The binder covers a patch of TauB, the ATP-binding protein of a taurine importer, where helices, strand residues and loops present a mixture of aromatic, methionine and basic side chains.

Target sequence: MSGLSIENISMRFDLPNGSSVQALKNVSLHLKEGELMSVLGPSGCGKTTLLNIVAGFLAPTEGHIAMNGHKVHGPNAERGMVFQQGALFEWMNVRDNVSFGPRMKGQRASQYGSHVDHLLDVTGLGDFKDKAIYELSGGMQQRVALARCLANDPDVILMDEPLGALDALTREKMQGLVLKLWKETGKTIILITHSVEEALLLGERLLVMAPRPGRIHKEYRLPYADMGVNADLREVKKSEGYSQTREEILSMIWDMEEEIMGRTEAAQ

Starting nanobody (VHH): QLQLVESGGGLVQAGGSLRLSCTASGSSYGMGWFRQGPGKEREFVAYISVDYGHTYYADSVKGRFTISRDNAKNTLYLQMNSLKSEDTAVYYCAADLLGGGYFQVWGKGTRVTVSS

In silico complex, binder last:
Amino acid sequence: MSGLSIENISMRFDLPNGSSVQALKNVSLHLKEGELMSVLGPSGCGKTTLLNIVAGFLAPTEGHIAMNGHKVHGPNAERGMVFQQGALFEWMNVRDNVSFGPRMKGQRASQYGSHVDHLLDVTGLGDFKDKAIYELSGGMQQRVALARCLANDPDVILMDEPLGALDALTREKMQGLVLKLWKETGKTIILITHSVEEALLLGERLLVMAPRPGRIHKEYRLPYADMGVNADLREVKKSEGYSQTREEILSMIWDMEEEIMGRTEAAQ
Amino acid sequence: QLQLVESGGGLVQAGGSLRLSCTASGSSYGMGWFRQGPGKEREFVAYISVDYGHTYYADSVKGRFTISRDNAKNTLYLQMNSLKSEDTAVYYCAADLLGGGYFQVWGKGTRVTVSS
């Protein structure tokens, strides 16, 4: 089966006091090549755990990950990751950060140079390619992180709250960039976020996870990511049905969070 | 979980040589050495891609240090020659799990002291 398959994933963590936490229970889903999925849920719902299992950083207690019909075991460059904190090489300039992956694969500048230059241009980094990382704003650093990930040519990109540290205006611009890069590159993307609006805008499929244990609660197929590729995201938010879907999901998250707080208060 | 354990640190005279090792409990796309001198920030030393064997060195160590890997033993090496007092540092092994140059796993470090 082509694409990314998450098959019956369960994850349990043993705690120092002898008890255990079941972070995920029976999570299954499939993404076709080129799909954009956003993942939303309250704190503790297992979003980051799921992403780390897909990345290969964490071996699941049960189940497995398959790519194009083949089980995967551990990390591999076919999966790339963009973190909330850019995690860039501070001792390298922008161009050297972005070109690092291709250079470490043994590619010569003639093989990667035009692709890296294109990624720098598309991400708005063309005038910054010789700058040190510390000279860049947080938004520009995230642009470098996106470009670096894409330059290594992964099949699947995993984004862990990639825009969460940015101010509102910068975040809106970066959301537009994510959609542009998704459309242009055709990559399969999983993006986790705590923001209901971000999940609506950056997912043609939106997965809502419930906590304790982490599990799939509901899935939506949404038109807003496709609309946002060539339109101002503020205009996309005015689309028919957007506010209703947003309120439904927000209410769902609030109910889950109230359930968690109720259990915690009752236990004390 | 991938674990990295460094060894081979010690006291050595300026101009001498030392070989550091880092045993990994699993695979990664690439591995690197970093160091932190007294009162300084951690700095990059060398990188090797595991499958392709391509290397990259900080300018301060080019020609003196050689990174290599024994894939059968999951062991990373740093051969340090012509050591200088400014090479005195705690040396850290780190793993680049996905090949994008992001190091998510670090060892606890091994101390190298170069006496003049």

Numbering runs sequentially along each chain, not by an antibody scheme. All structures are predicted, and each outcome comes from comparing modelled interfaces rather than from measurement.

The first design makes p.Tyr56Trp and p.Leu97Ile in the starting binder, whose Tyr56 rests on target Met92 and Met104, and Leu97 on target Phe57 and Pro75. It underperforms by a wide margin in silico. No reliable pose emerges, so contacts cannot explain the loss, and the start remains the running best.

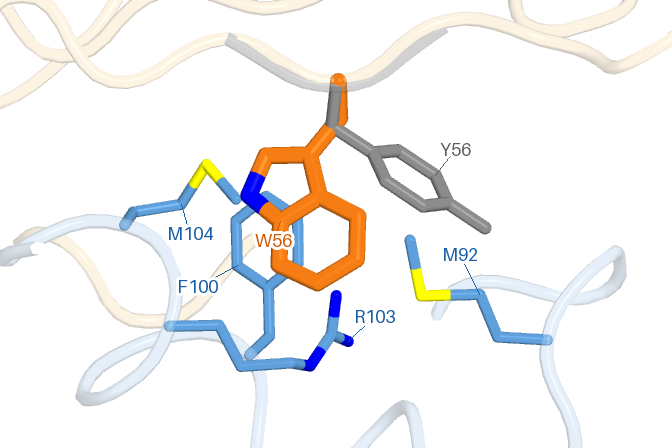
Binder p.Tyr56Trp is overlaid on the earlier pose, old side chain gray and new orange, with target Met92, Phe100, Arg103 and Met104 in blue. Only one of the repeated predictions is pictured each time, with dashes for its possible hydrogen bonds; the text follows the consensus of the predictions, so the two can differ.

The second design pairs p.His54Asn with p.Leu98Phe. Binder His54 lies against target Met104, Lys105 and Gly106, and Leu98 against target Phe57, Pro75, Gly80 and Met81. Predicted binding is reduced. The asparagine hydrogen-bonds to the Met104 backbone but leaves Lys105 and Gly106, while the phenylalanine trades Gly80 for target Ala55. Either shift in packing could be responsible.

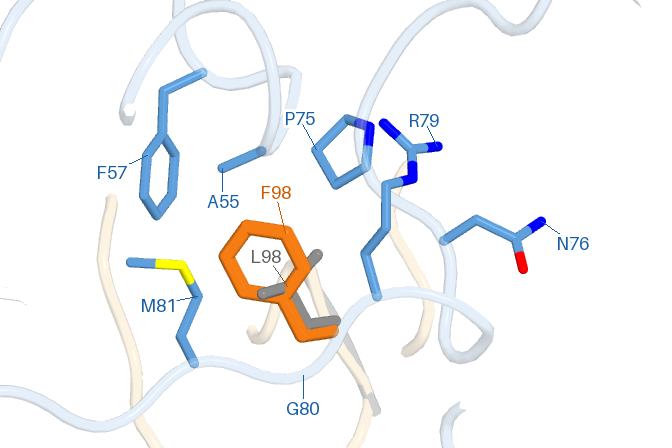
Binder p.Leu98Phe is shown with target Ala55, Phe57, Pro75, Gly80 and Met81.

Next come p.Tyr29Arg and p.Phe103Lys, replacing a tyrosine that touches target Ala77 and Lys105 and a phenylalanine that meets target Phe89. The pair is predicted to be very harmful, and the binder cannot be placed with confidence. Exchanging aromatic rings for positive charges may suit this partly basic surface poorly.

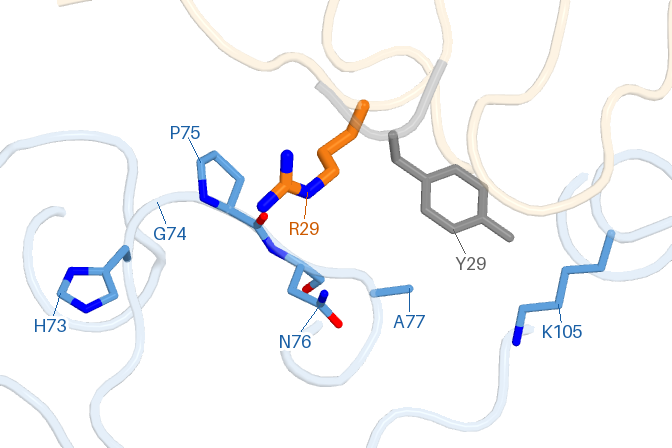
Binder p.Tyr29Arg is laid onto the earlier pose near target Asn76, Ala77 and Lys105.

The fourth design introduces p.Gly99Leu and p.Gly100Gln, where the glycine backbones hydrogen-bond to target Asn152 and Arg148, respectively. It outperforms the start in silico and becomes the running best. Those bonds persist, while Leu99 adds packing against target Met104 and Lys105, and Gln100 meets target Gly80 and bonds to the Met81 backbone. The side chains probably fill vacant space, and losing the glycines may also stiffen the loop.

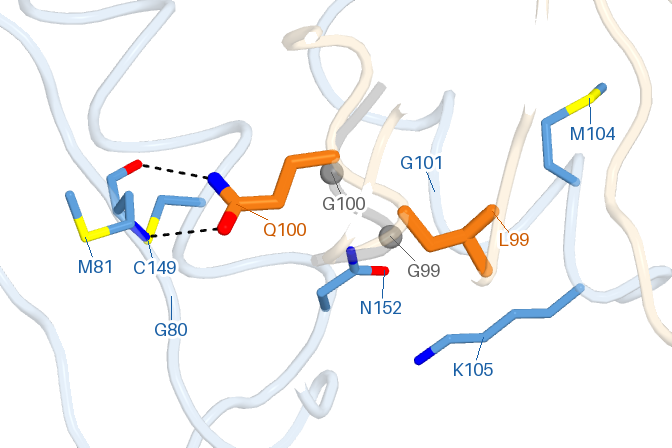
Binder p.Gly99Leu and p.Gly100Gln appear among target Gly80, Met81, Met104, Lys105 and Asn152.

On this background, p.His54Asn is tried with p.Leu98Gly. His54 now contacts target Met104 and Gly106, and Leu98 sits among target Phe57, Pro75, Asn76, Gly80 and Met81. The result is inferior by the score. Asn54 again bonds to the target's Met104 backbone and loses Gly106, while the glycine only grazes its neighbors. Lost leucine packing is a plausible cost, although the asparagine, shared with the second design, could contribute to both losses.

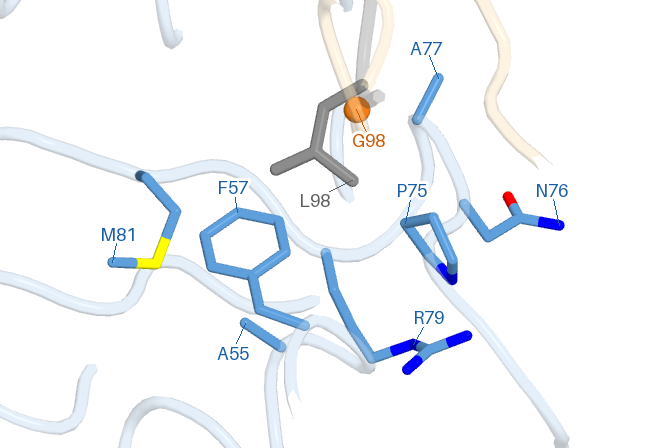
Binder p.Leu98Gly is drawn beside target Phe57, Pro75, Asn76 and Met81.

The sixth design carries p.Tyr29Phe and p.Tyr52His. Tyr29 packs against and hydrogen-bonds to target Asn76, and Tyr52 leans on target Lys105. Predicted binding is sharply reduced. Phe29 finds no lasting contact, and His52 scarcely reaches Lys105. Although binder Leu98 gains a backbone bond to target Asn152, binder Ser49 and Gly101 lose their bonds to target Met104 and Arg148, and binder Leu99 leaves Lys105. This suggests a disturbance extending beyond the substituted sites.

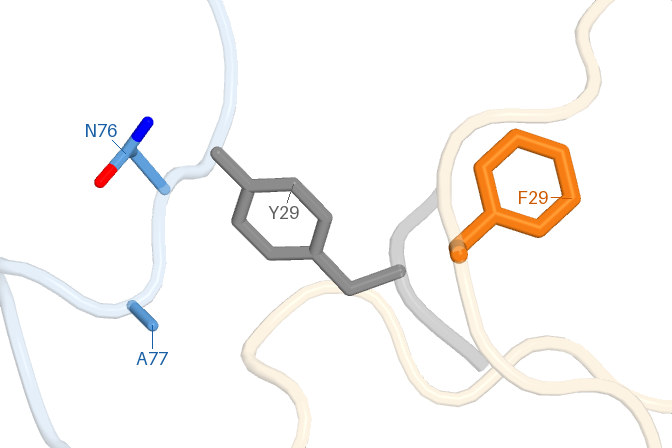
Binder p.Tyr29Phe is shown with target Asn76 and Ala77.

In the seventh design, p.Tyr47Trp alters a ring lying on target Phe100 and Met104, and p.Tyr52Gln replaces the ring on target Lys105. It is far inferior to the running best by the score. Trp47 keeps the same partners, but Gln52 merely brushes Met104. Binder Ser49 loses its hold on Met104, while binder Tyr56 gains a hydrogen bond to target Arg103. The missing Lys105 contact, or displacement by the larger tryptophan, may account for the drop.

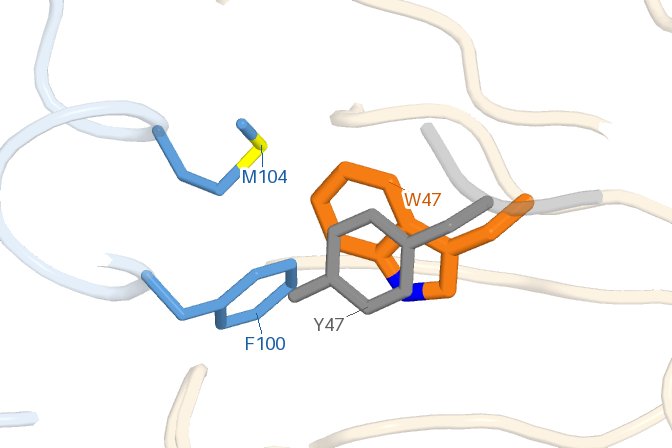
Binder p.Tyr47Trp appears beside target Phe100 and Met104.

The eighth design combines p.Ser49Lys and p.His54Leu. Ser49 touches target Met104 and bonds to its backbone, while His54 spans target Met104 and Gly106. In silico, it underperforms badly. Lys49 preserves the serine's contacts, and Leu54 keeps only Met104. Binder Tyr56 gains a bond to target Arg103, and binder Tyr29 loses its bond to target Asn76. These modest changes do not readily explain so large a loss.

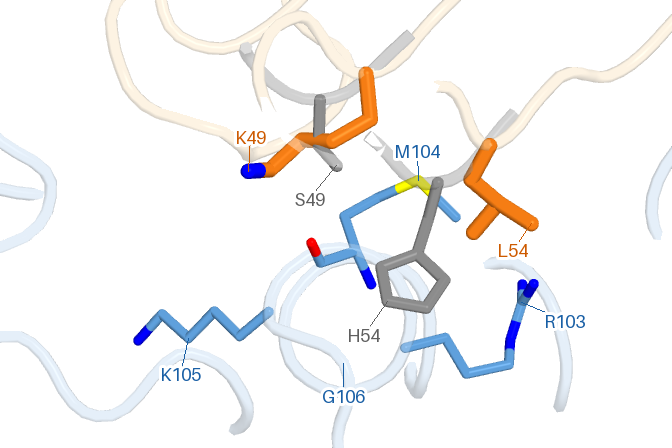
Binder p.Ser49Lys and p.His54Leu are drawn with target Arg103, Met104, Lys105 and Gly106.

The ninth design makes p.Tyr29Leu and p.Leu97Phe, replacing the tyrosine bonded to target Asn76 and the leucine on target Phe57 and Pro75. Predicted binding is improved, and both substitutions join the running best. Leu29 packs against target Asn76 and Ala77 without the hydrogen bond, which therefore seems dispensable. Phe97 retains its predecessor's partners, and its ring may cover their flat, nonpolar faces better, though neither substitution is tested alone.

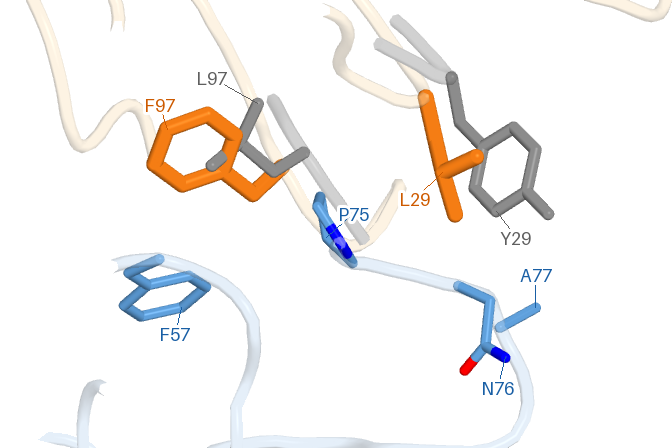
Binder p.Tyr29Leu and p.Leu97Phe are shown with target Phe57, Pro75, Asn76 and Ala77.

With p.Tyr52Asp and p.His54Phe, the tenth design changes the tyrosine on target Lys105 and the histidine on target Met104 and Gly106. The combination is predicted to be harmful. Asp52 still touches Lys105 but forms no salt bridge, and Phe54 lies along Met104, Lys105 and Gly106. The contacts offer no clear cause, though partly burying an unpaired carboxylate could be costly.

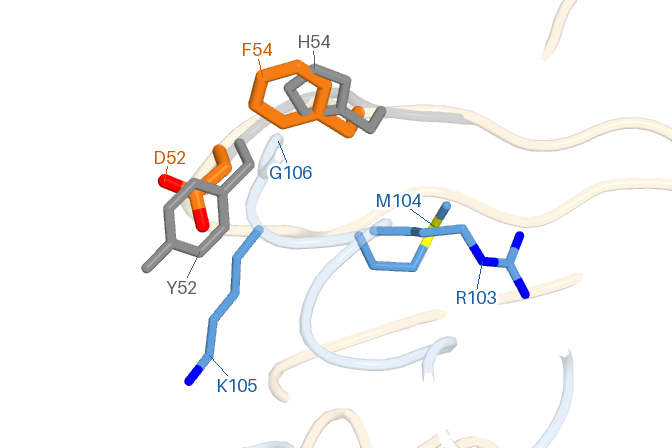
Binder p.Tyr52Asp and p.His54Phe appear alongside target Met104, Lys105 and Gly106.

The eleventh design joins p.Tyr52Phe to p.Leu99His. Both old residues contact target Lys105, and Leu99 also covers target Met104 and bonds through its backbone to target Asn152. By the score, it is greatly inferior. Phe52 stays on Lys105 and binder Gln100 gains packing against target Met81, but His99 makes only glancing contacts and loses the Asn152 bond. The polar ring probably fits the leucine's site poorly, although the missing tyrosine hydroxyl may matter too.

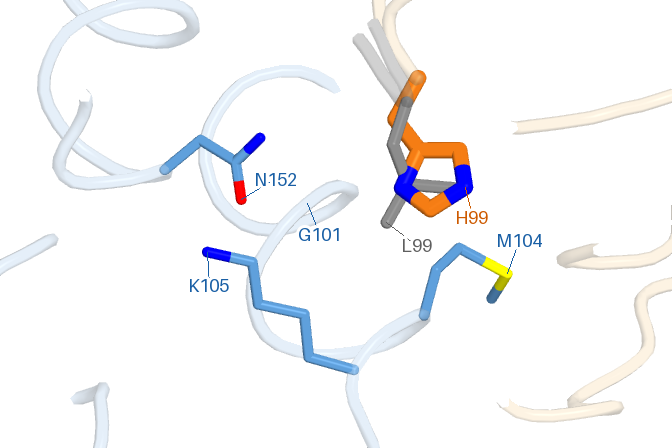
Binder p.Leu99His is drawn among target Gly101, Met104, Lys105 and Asn152.

The twelfth design applies p.Tyr52Thr and p.Gly101Asp. Tyr52 rests on target Lys105, while binder Gly101 only skims target Ala87, Phe89, Phe100 and Arg148. Predicted binding is much reduced. Yet Thr52 keeps Lys105 and bonds to the target's Met104 backbone, and Asp101 packs against target Leu88 and Phe89, bonds to the Phe89 backbone and forms a salt bridge with Arg148. Meanwhile, binder Tyr56 leaves Met104, and binder Leu98 leaves target Pro75 and Gly80. The new polar contacts may come at the expense of the wider fit.

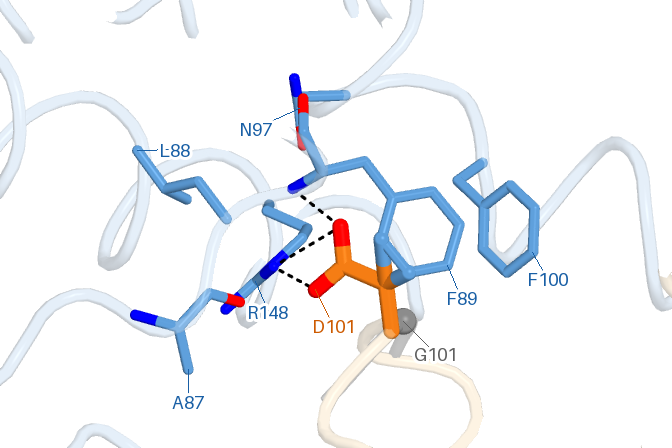
Binder p.Gly101Asp is shown with target Ala87, Leu88, Phe89 and Arg148.

The thirteenth design brings in p.Gln100Val and p.Tyr102Glu. Gln100 touches target Gly80 and Cys149 and hydrogen-bonds to target Met81 and Arg148, while Tyr102 lies on target Phe83 and Ala87. The pair is predicted to be helpful and is carried forward. Val100 gives up the glutamine's bonds and simply packs against Arg148. Glu102 meets target Phe83 and Gly86, bonds to the Ala87 backbone and forms a salt bridge with Arg148.

Elsewhere, binder Leu29 takes over target Pro75 from Leu98, which gains a backbone bond to target Asn152. Binder Tyr56 reaches target Phe100, and binder Leu99 leaves target Met104. The gain may reflect a charge pair better accommodated from position 102 than from 101, but the valine's share is unresolved.

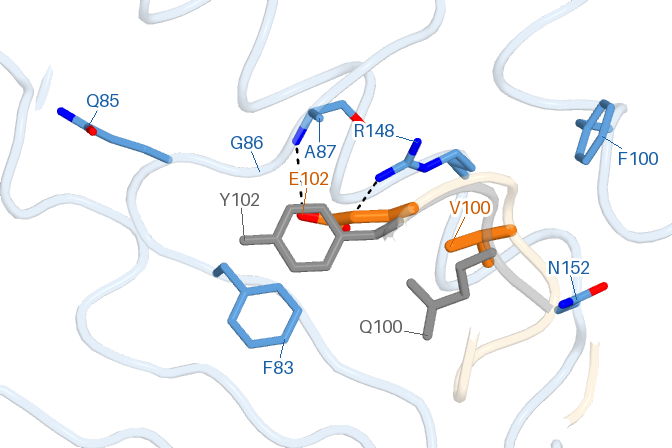
Binder p.Gln100Val and p.Tyr102Glu appear with target Phe83, Gly86, Ala87 and Arg148.

The fourteenth design makes p.Tyr47Met and p.Leu99Thr. Tyr47 covers target Phe100 and Met104, and Leu99 touches target Lys105 while its backbone bonds to target Asn152. It heavily underperforms the running best in silico. Without a dependable pose, lost nonpolar packing is only a guess at the cause.

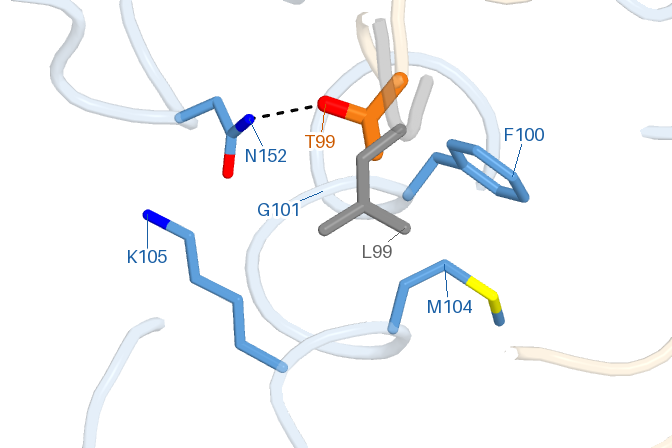
Binder p.Leu99Thr is drawn near target Phe100, Met104, Lys105 and Asn152.

The overall best is the thirteenth design, which has a confidently predicted interface and is far superior to the start by the score. It carries p.Tyr29Leu, p.Leu97Phe, p.Gly99Leu, p.Gly100Val and p.Tyr102Glu.

Final sequence: QLQLVESGGGLVQAGGSLRLSCTASGSSLGMGWFRQGPGKEREFVAYISVDYGHTYYADSVKGRFTISRDNAKNTLYLQMNSLKSEDTAVYYCAADFLLVGEFQVWGKGTRVTVSS

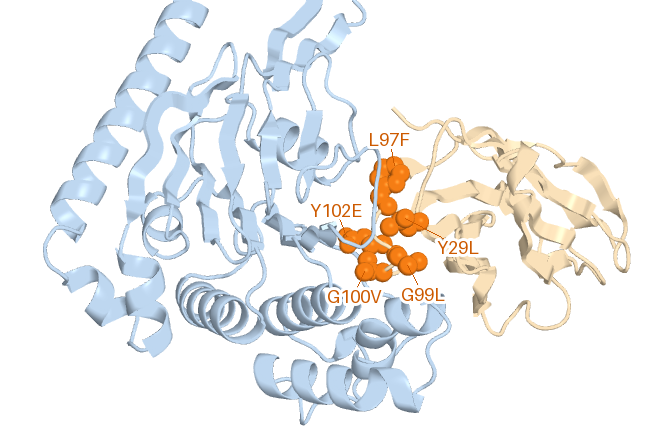
The whole final complex shows the target in pale blue and the binder in pale orange, with side chains that differ from the start as orange spheres.

On this target, the predictions favor broad nonpolar coverage with a well-placed negative charge, though paired substitutions leave individual preferences tentative. Much of the interface rests on the binder's third binding loop: aromatic Phe97 on target Phe57 and Pro75, leucines at 98 and 99 with backbones bonded to target Asn152, compact Val100 and acidic Glu102 at target Arg148, and Phe103 on target Phe89. Aliphatic Leu29 covers target Pro75 to Ala77, and binder Phe44 meets target Phe89 and Trp91. Around target Met104 and Lys105, the favored binder residues remain tyrosines at 47, 52 and 56, a small polar Ser49, and His54.

The predictions argue against designs that replace those residues, put positive charges at binder positions 29 and 103, remove or enlarge the side chain at 98, make 99 polar, or place aspartate at 101. Added hydrogen bonds and salt bridges appear worthwhile only when the surrounding packing largely survives.